User: The target is a DUF6916 domain-containing protein from Rugamonas.

Target sequence: MLPHAQAHTCAYFTALLNQHFQLPGSEGVVLQLIAAEPRGAALPGREAFSLLFSGPQPPLPQQIYTLRSEAAGTLEIFLVPVAGVGAAIHYEAVFS

Starting nanobody, numbered sequentially: EVQLVESGGGLVQAGGSLRLSCVASGITISNNFLAWYRQPPGNERDWVATIVRGLTFYADSVKGRFTVSRDNAKNTLYLQMNSLEPEDTATYYCWDKDSNIWGQGTLVTVSS

A model of the two together, with the target as the first chain:
């Protein structure tokens, strides 16, 4: 279990690819992490990257969500719905 | 006072079209997370479509037939419904996430 103060990097999330995350307070909603992509350095000492999550319809509004999994514990991530793909909704989180 | 008022429902034959309107008052709906839901007789509300920031999302059952849009100048959300089928019969509601307010609903009946 990583400490809460540990910087979350693209590599950290790449190790979590395909894991499922529960959303407390969003009954029955589970998101799957389907991509982690580096975006280059935005500032010295800061990693820029994005995550893509897949979840069920209907789309969730853009906001900070608490995500839970056994592998990652609890994470707070700002998610934005960005596309409908088949029956799934894709969400992006941008770190910079 | 915040209100959402739907209109434009009615009786239409299968294959026909209707345009629903949802006029907002007491709030400005530009860039809001807005949705249409429908409740078929004797059933739960089902999600139909969402618009947020200019992105649109549709339930599989209506994709390609329905279009959600927003006119910020008129503070109005629209649902254009084409190629209507009897299974589209329902009371249609608009919903604004920010205020968590629902409209009163407008009935759409699609006859064969």
């Amino acid at each position: 279990m990583l400490p809460h103060a540990q910087a979350h990097t693209c590599a950290y999330f790449t190790a979590l690819l395909n894991q499922h995350f529960q959303l407390p307070g969003s009954e029955g909603v589970v998101l799957q992490l389907i991509a982690a992509e580096p975006r280059g350095a935005a500032l010295p000492g800061r990693e820029a990257f994005s995550l893509l999550f897949s979840g069920p319809q209907p789309p969730l509004p853009q906001q900070i969500y608490t995500l839970r999994s056994e592998a990652a514990g609890t994470l707070e991530i700002f998610l934005v719905p960005v596309a409908g793909v088949g029956a799934a909704i894709h969400y992006e989180a941008v770190f910079s | 006072e915040v209100q959402l008022v739907e209109s434009g429902g009615g009786l239409v034959q299968a294959g026909g079209s209707l345009r629903l309107s949802c006029v907002a008052s007491g709030i400005t709906i530009s860039n809001n997370f807005l949705a249409w839901y429908r409740q078929p007789p004797g059933n739960e509300r089902d999600w139909v479509a969402t618009i947020v920031r200019g992105l649109t999302f549709y339930a599989d059952s209506v994709k390609g037939r329905f279009t959600v849009s927003r006119d910020n100048a008129k503070n109005t959300l629209y649902l254009q419904m084409n190629s209507l089928e009897p299974e589209d019969t329902a009371t249609y509601y608009c919903w604004d996430k920010d205020s968590n307010i629902w409209g009163q609903g407008t009935l759409v009946t699609v006859s064969s």

All structures and binding outcomes here are computed predictions, not measurements.

The first trial makes V52W, F57T, Y58T and K97L in the binder. V52 has no steady contact, F57 rests on target P59, P81, A83, G84 and I89, Y58 makes a backbone hydrogen bond to target Q57, and K97 meets target P61. What happens?

Reply: Predicted binding is much weaker, with no reliable placement on the target. Losing F57's broad nonpolar face may contribute, but the replacements cannot be separated. The starting design remains the reference.

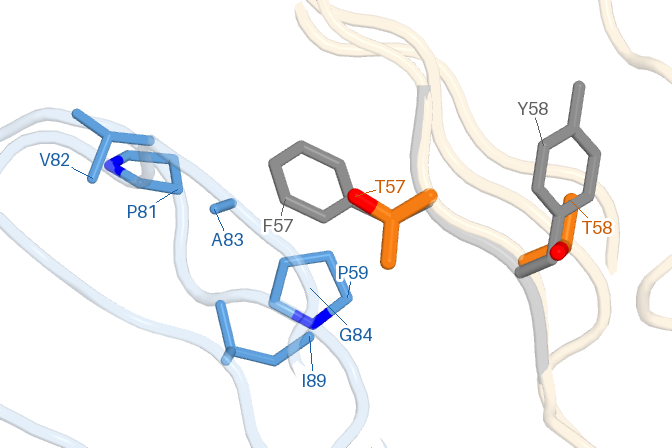
F57T and Y58T overlaid on the earlier pose near target P59, P81 and I89, with old side chains gray, new ones orange and target residues blue. Here and below, any dashes link polar atoms that lie close in one sampled model; the text follows the consensus of the predictions, so the two can differ.

User: What about K97Y alone, in CDR3, where lysine lies against target P61?

Reply: Predicted binding is stronger, and this becomes the reference. Tyrosine keeps the P61 contact and adds a hydrogen bond to target Q63. It probably helps by offering proline a flat ring while reaching a polar neighbor.

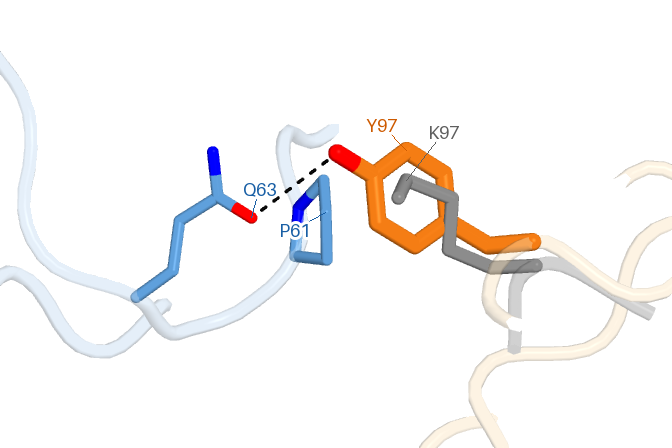
K97Y with target P61 and Q63.

User: Next is F57W, in CDR2. The phenylalanine covers target P59, A83, G84 and I89.

Reply: This is far inferior by the score, and its pose is uncertain. The larger ring may be hard to accommodate in this version of the binder.

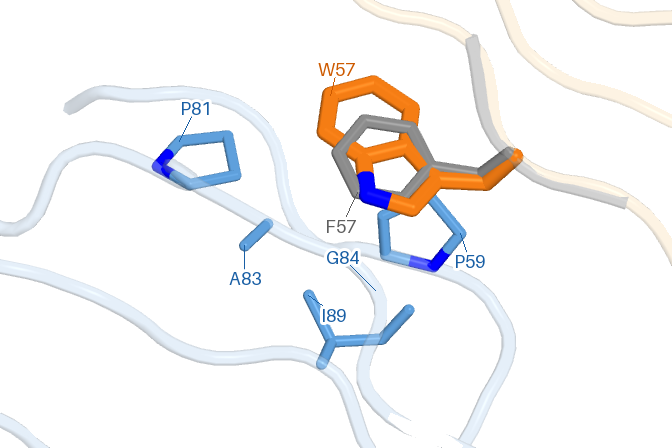
F57W overlaid on the earlier pose near target P59, A83, G84 and I89.

User: And F33R with F57M? F33, in CDR1, sits on target P59, L60 and P61, and F57 on target P59, A83, G84 and I89.

Reply: Predicted binding is greatly reduced, with no trustworthy pose. Removing both rings and bringing a charge to a nonpolar patch plausibly hurts, though neither replacement is isolated.

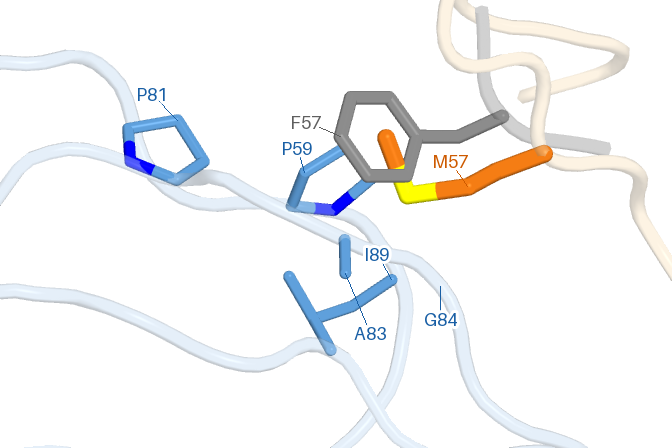
F57M with target P59, A83, G84 and I89.

User: Now F33Q, V52A, F57I and Y58N. The phenylalanines sit as before, V52 grazes target P81, and Y58 bonds to target Q57.

Reply: Predicted binding is far weaker. Q33 hydrogen-bonds to the backbone of target L60 and Q62 and meets P61 and P81. I57 keeps only target G84 and I89, A52 loses contact, and N58 just brushes Q57. Binder Y97 trades target Q63 for the P59 backbone. The new bonds seemingly cannot offset the lost packing.

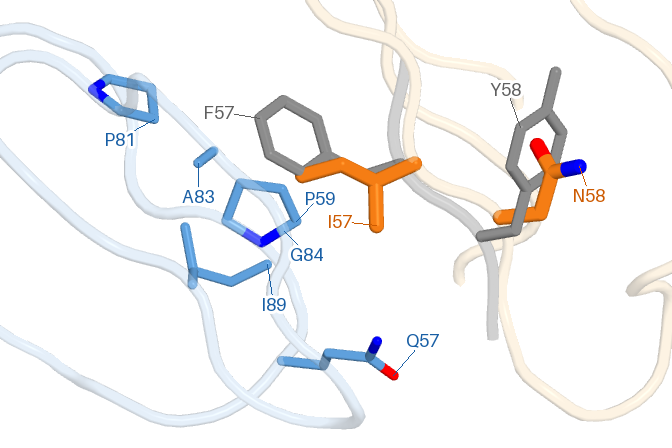
F57I and Y58N with target Q57, P59, G84 and I89.

User: What does F33Q do alone, replacing the ring on target P59, L60 and P61?

Reply: It is inferior by the score. Glutamine bonds to the target P59 backbone and still meets P61, but loses L60. This stretch seems to prefer nonpolar cover.

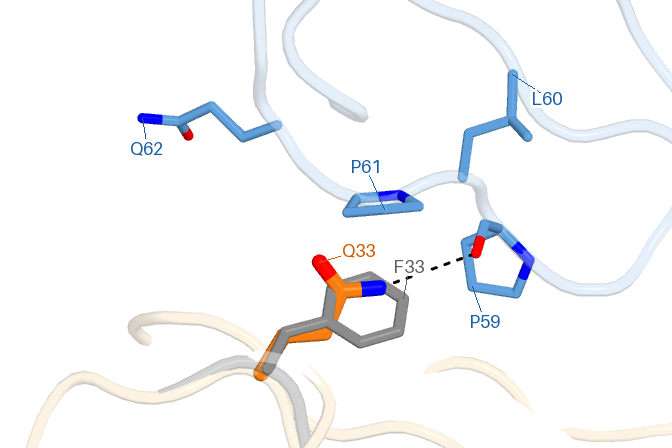
F33Q with target P59, L60, P61 and Q62.

User: Consider F33I, V52F, R53S and Y97K. F33 covers target P59 to P61, V52 skims P81, R53 hydrogen-bonds to Q62, and Y97 engages P61 and Q63.

Reply: Predicted binding is sharply reduced, and no dependable pose emerges. Undoing the helpful tyrosine and removing F33's ring could both contribute.

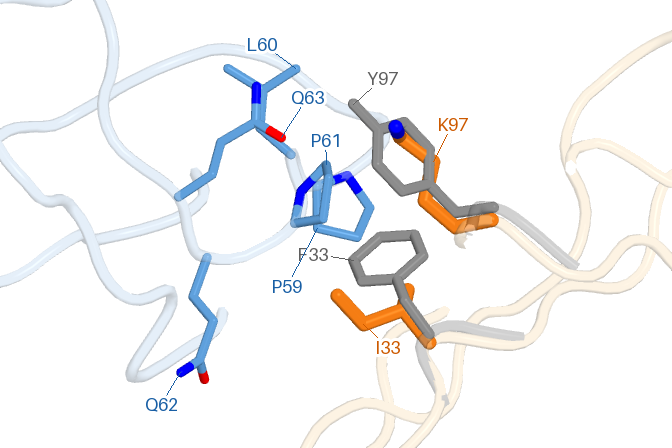
F33I and Y97K overlaid on the earlier pose near target P59 to Q63.

User: How about T50M, V52T, L55F and Y97S? T50 contacts target P59, V52 grazes P81, L55 leans on V82, and Y97 meets P61 and Q63.

Reply: The variant is far inferior by the score and cannot be placed with confidence. Crowding at binder positions 50 and 55 is possible, but no single cause is established.

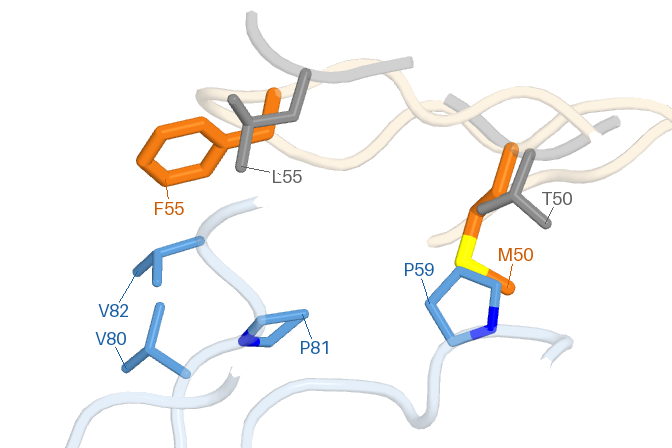
L55F and T50M with target P59, V80, P81 and V82.

User: The next trial pairs V52F with L55I in CDR2. V52 hardly reaches target P81, and L55 rests on target V82.

Reply: Predicted binding is improved, and both replacements enter the reference. F52 lies against target Q62 and P81, while I55 keeps V82. The ring plausibly fills space that valine left open, although the credit belongs to the pair.

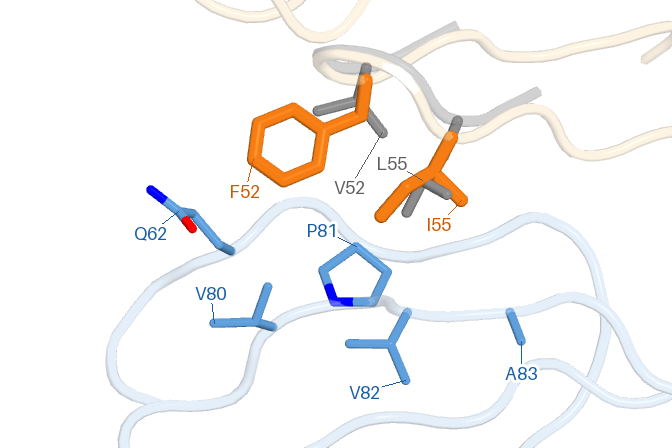
L55I and V52F with target Q62, P81 and V82.

User: What about R53L? In this reference, the arginine only brushes target Q62.

Reply: Predicted binding is much weaker. Leucine makes no steady contact, and losing so light a touch does not explain the drop.

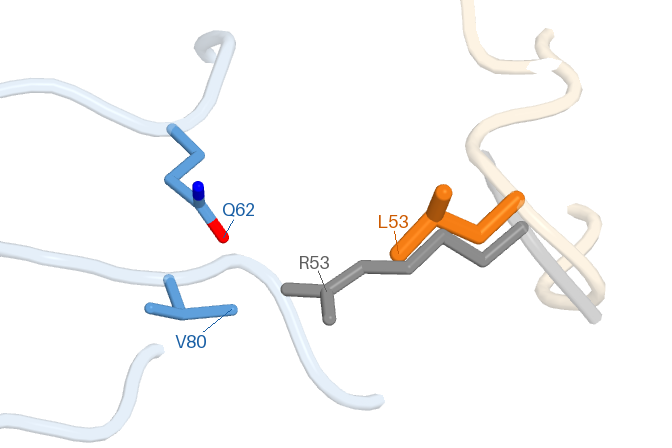
R53L with target Q62 and V80.

User: And F33Q on the current reference, where F33 still covers target P59, L60 and P61?

Reply: Here predicted binding is greatly reduced. Glutamine again bonds to the P59 backbone and touches P61, while binder Y97 loses its bond to target Q63. The ring may also support neighboring contacts.

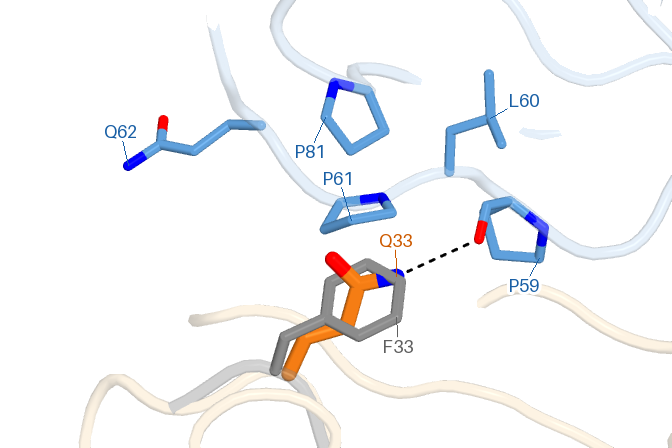
F33Q with target P59, L60, P61 and Q62.

User: Now S30E, at a CDR1 serine with no steady target contact.

Reply: Predicted binding is essentially unchanged, and the reference stays. Glutamate also makes no lasting contact, which probably explains the indifference.

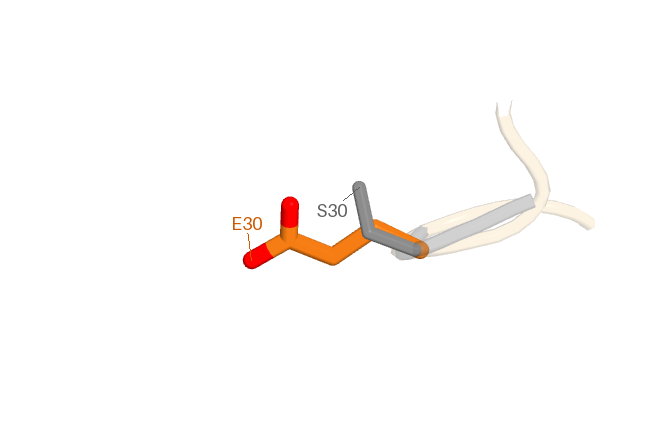
S30E, with no target residue close enough to draw.

User: What of N31L, F52W, D98N and S99A? Of the old residues, only F52 steadily touches the target, at Q62 and P81.

Reply: This is far inferior by the score. W52 keeps those contacts and adds target V80, but binder F57 loses target G84. The other replacements stay clear of the target. Tryptophan's bulk or altered loop shapes might be responsible; the contacts leave it open.

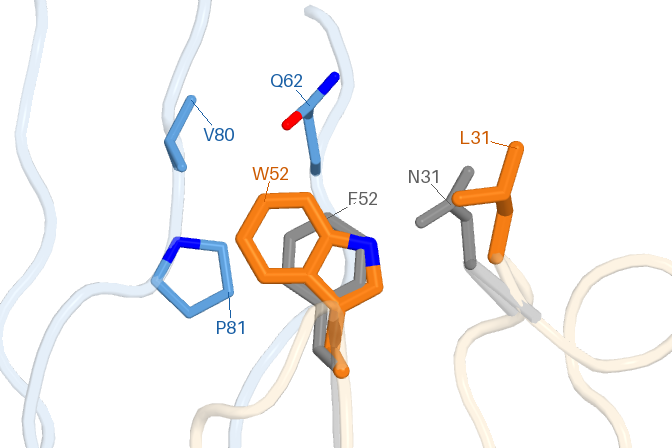
F52W and N31L with target Q62, V80 and P81.

User: Next come F33L and I55V. F33 lies along target P59 to P61, and I55 against target V82.

Reply: Predicted binding is far weaker, without a credible pose. Both side chains stay nonpolar but shrink, suggesting that size or shape matters at one or both positions.

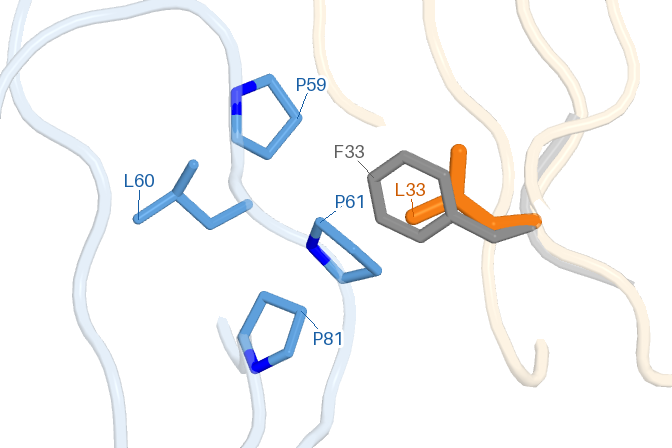
F33L overlaid on the earlier pose near target P59, L60, P61 and P81.

User: How do T28D, F57W, A59P and Y97D fare? T28 has no steady contact, F57 covers target P59, P81, A83, G84 and I89, A59 grazes target Q57, and Y97 engages target P61 and Q63.

Reply: The variant is superior by the score and becomes the reference. W57 rests on target P59, P81, V82 and I89. D97 keeps target P61 but loses Q63, binder P59 grazes target Q57, and D28 stays clear. Binder F33 gains target P81 and I55 gains A83, while binder K63 loses its bond to the target G86 backbone.

Since F57W alone did badly earlier, its fit probably depends on its surroundings, perhaps binder F52, I55 or a loop stiffened by the new proline. No replacement earns individual credit.

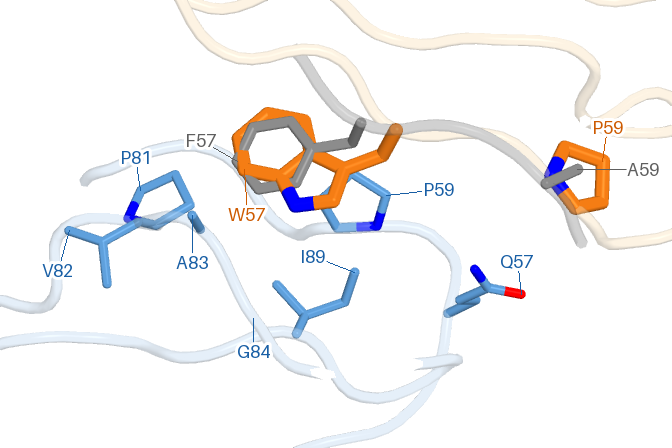
F57W and A59P overlooking target Q57, P59, P81, V82 and I89.

User: Then F33W, T50W, Y58L and D97M? F33 touches target P59 to P61 and P81, T50 meets target P59, Y58 bonds to Q57, and D97 contacts P61.

Reply: Predicted binding is greatly reduced, and the placement is unreliable. Two added tryptophans could overcrowd the area around target P59, though the other replacements may matter too.

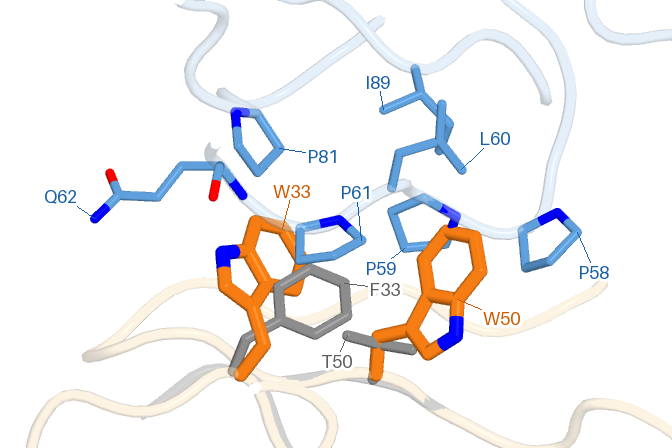
F33W and T50W overlaid on the earlier pose near target P59, L60 and P61.

User: What about F33K, F52W, Y58N and P59G? F33 sits as before, F52 meets target Q62 and P81, Y58 bonds to target Q57, and binder P59 brushes that same glutamine.

Reply: Predicted binding is much weaker, with no convincing pose. Lysine brings charge to nonpolar residues and glycine may loosen the loop, but neither effect is isolated.

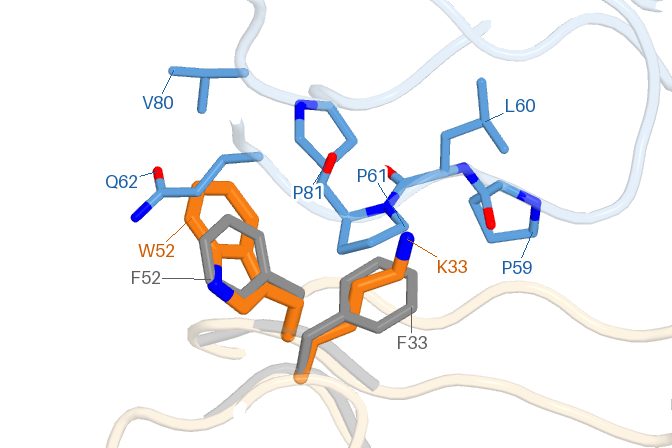
F33K and F52W overlaid on the earlier pose near target P59 to Q62 and P81.

User: And F52M with Y58H? F52 lies on target Q62 and P81, and Y58 makes its backbone bond to target Q57.

Reply: The pair is inferior by the score. H58 preserves the bond, but M52 keeps only P81. Binder F33 loses target P81, and I55 loses V82 and A83, hinting that F52's ring helps organize nearby packing, although Y58H may contribute.

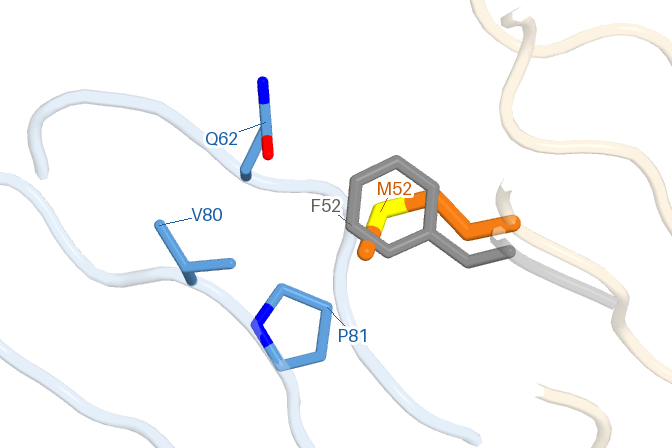
F52M with target Q62, V80 and P81.

User: Which design is best overall, and what does this target want?

Reply: The best carries T28D, V52F, L55I, F57W, A59P and K97D relative to the start. Its predicted binding is far stronger, and its modelled interface is confident.

Final sequence: EVQLVESGGGLVQAGGSLRLSCVASGIDISNNFLAWYRQPPGNERDWVATIFRGITWYPDSVKGRFTVSRDNAKNTLYLQMNSLEPEDTATYYCWDDDSNIWGQGTLVTVSS

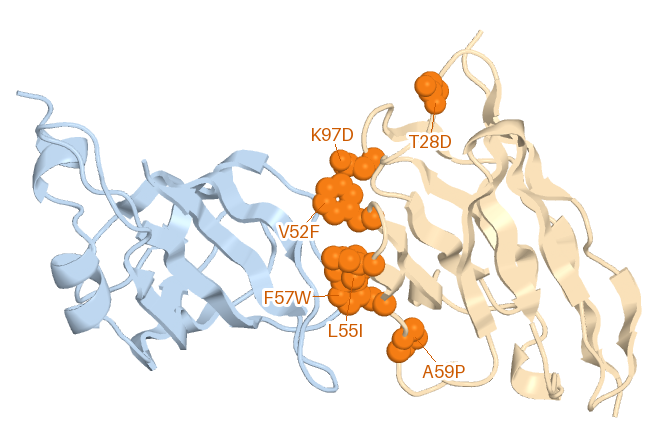
The final complex, with the target pale blue, the binder pale orange and side chains that differ from the start as orange spheres.

The predictions favor aromatic cover over the target's proline-rich loop, Q57 to Q62, and the neighboring strand at P81 and V82. Binder F33 covers target P59 to P61 and P81, with framework W47 and compact T50 also meeting target P59. Phenylalanine suits binder position 52, against target Q62 and P81, alongside branched, nonpolar I55 on V82 and A83. Binder position 57 favors a ring spanning target P59 to I89, with tryptophan succeeding only alongside other changes. Y58 supplies a backbone bond to target Q57, while position 97, beside target P61, accepts tyrosine or, in the final setting, aspartate.

The predictions argue against trading F33 for glutamine, despite the hydrogen bond gained, or R53 for leucine, despite arginine's sparse contacts. Other replacements of F33, non-aromatic residues at 57 and tryptophan at 52 also deserve caution, though they appear only in combinations, all of which fare poorly.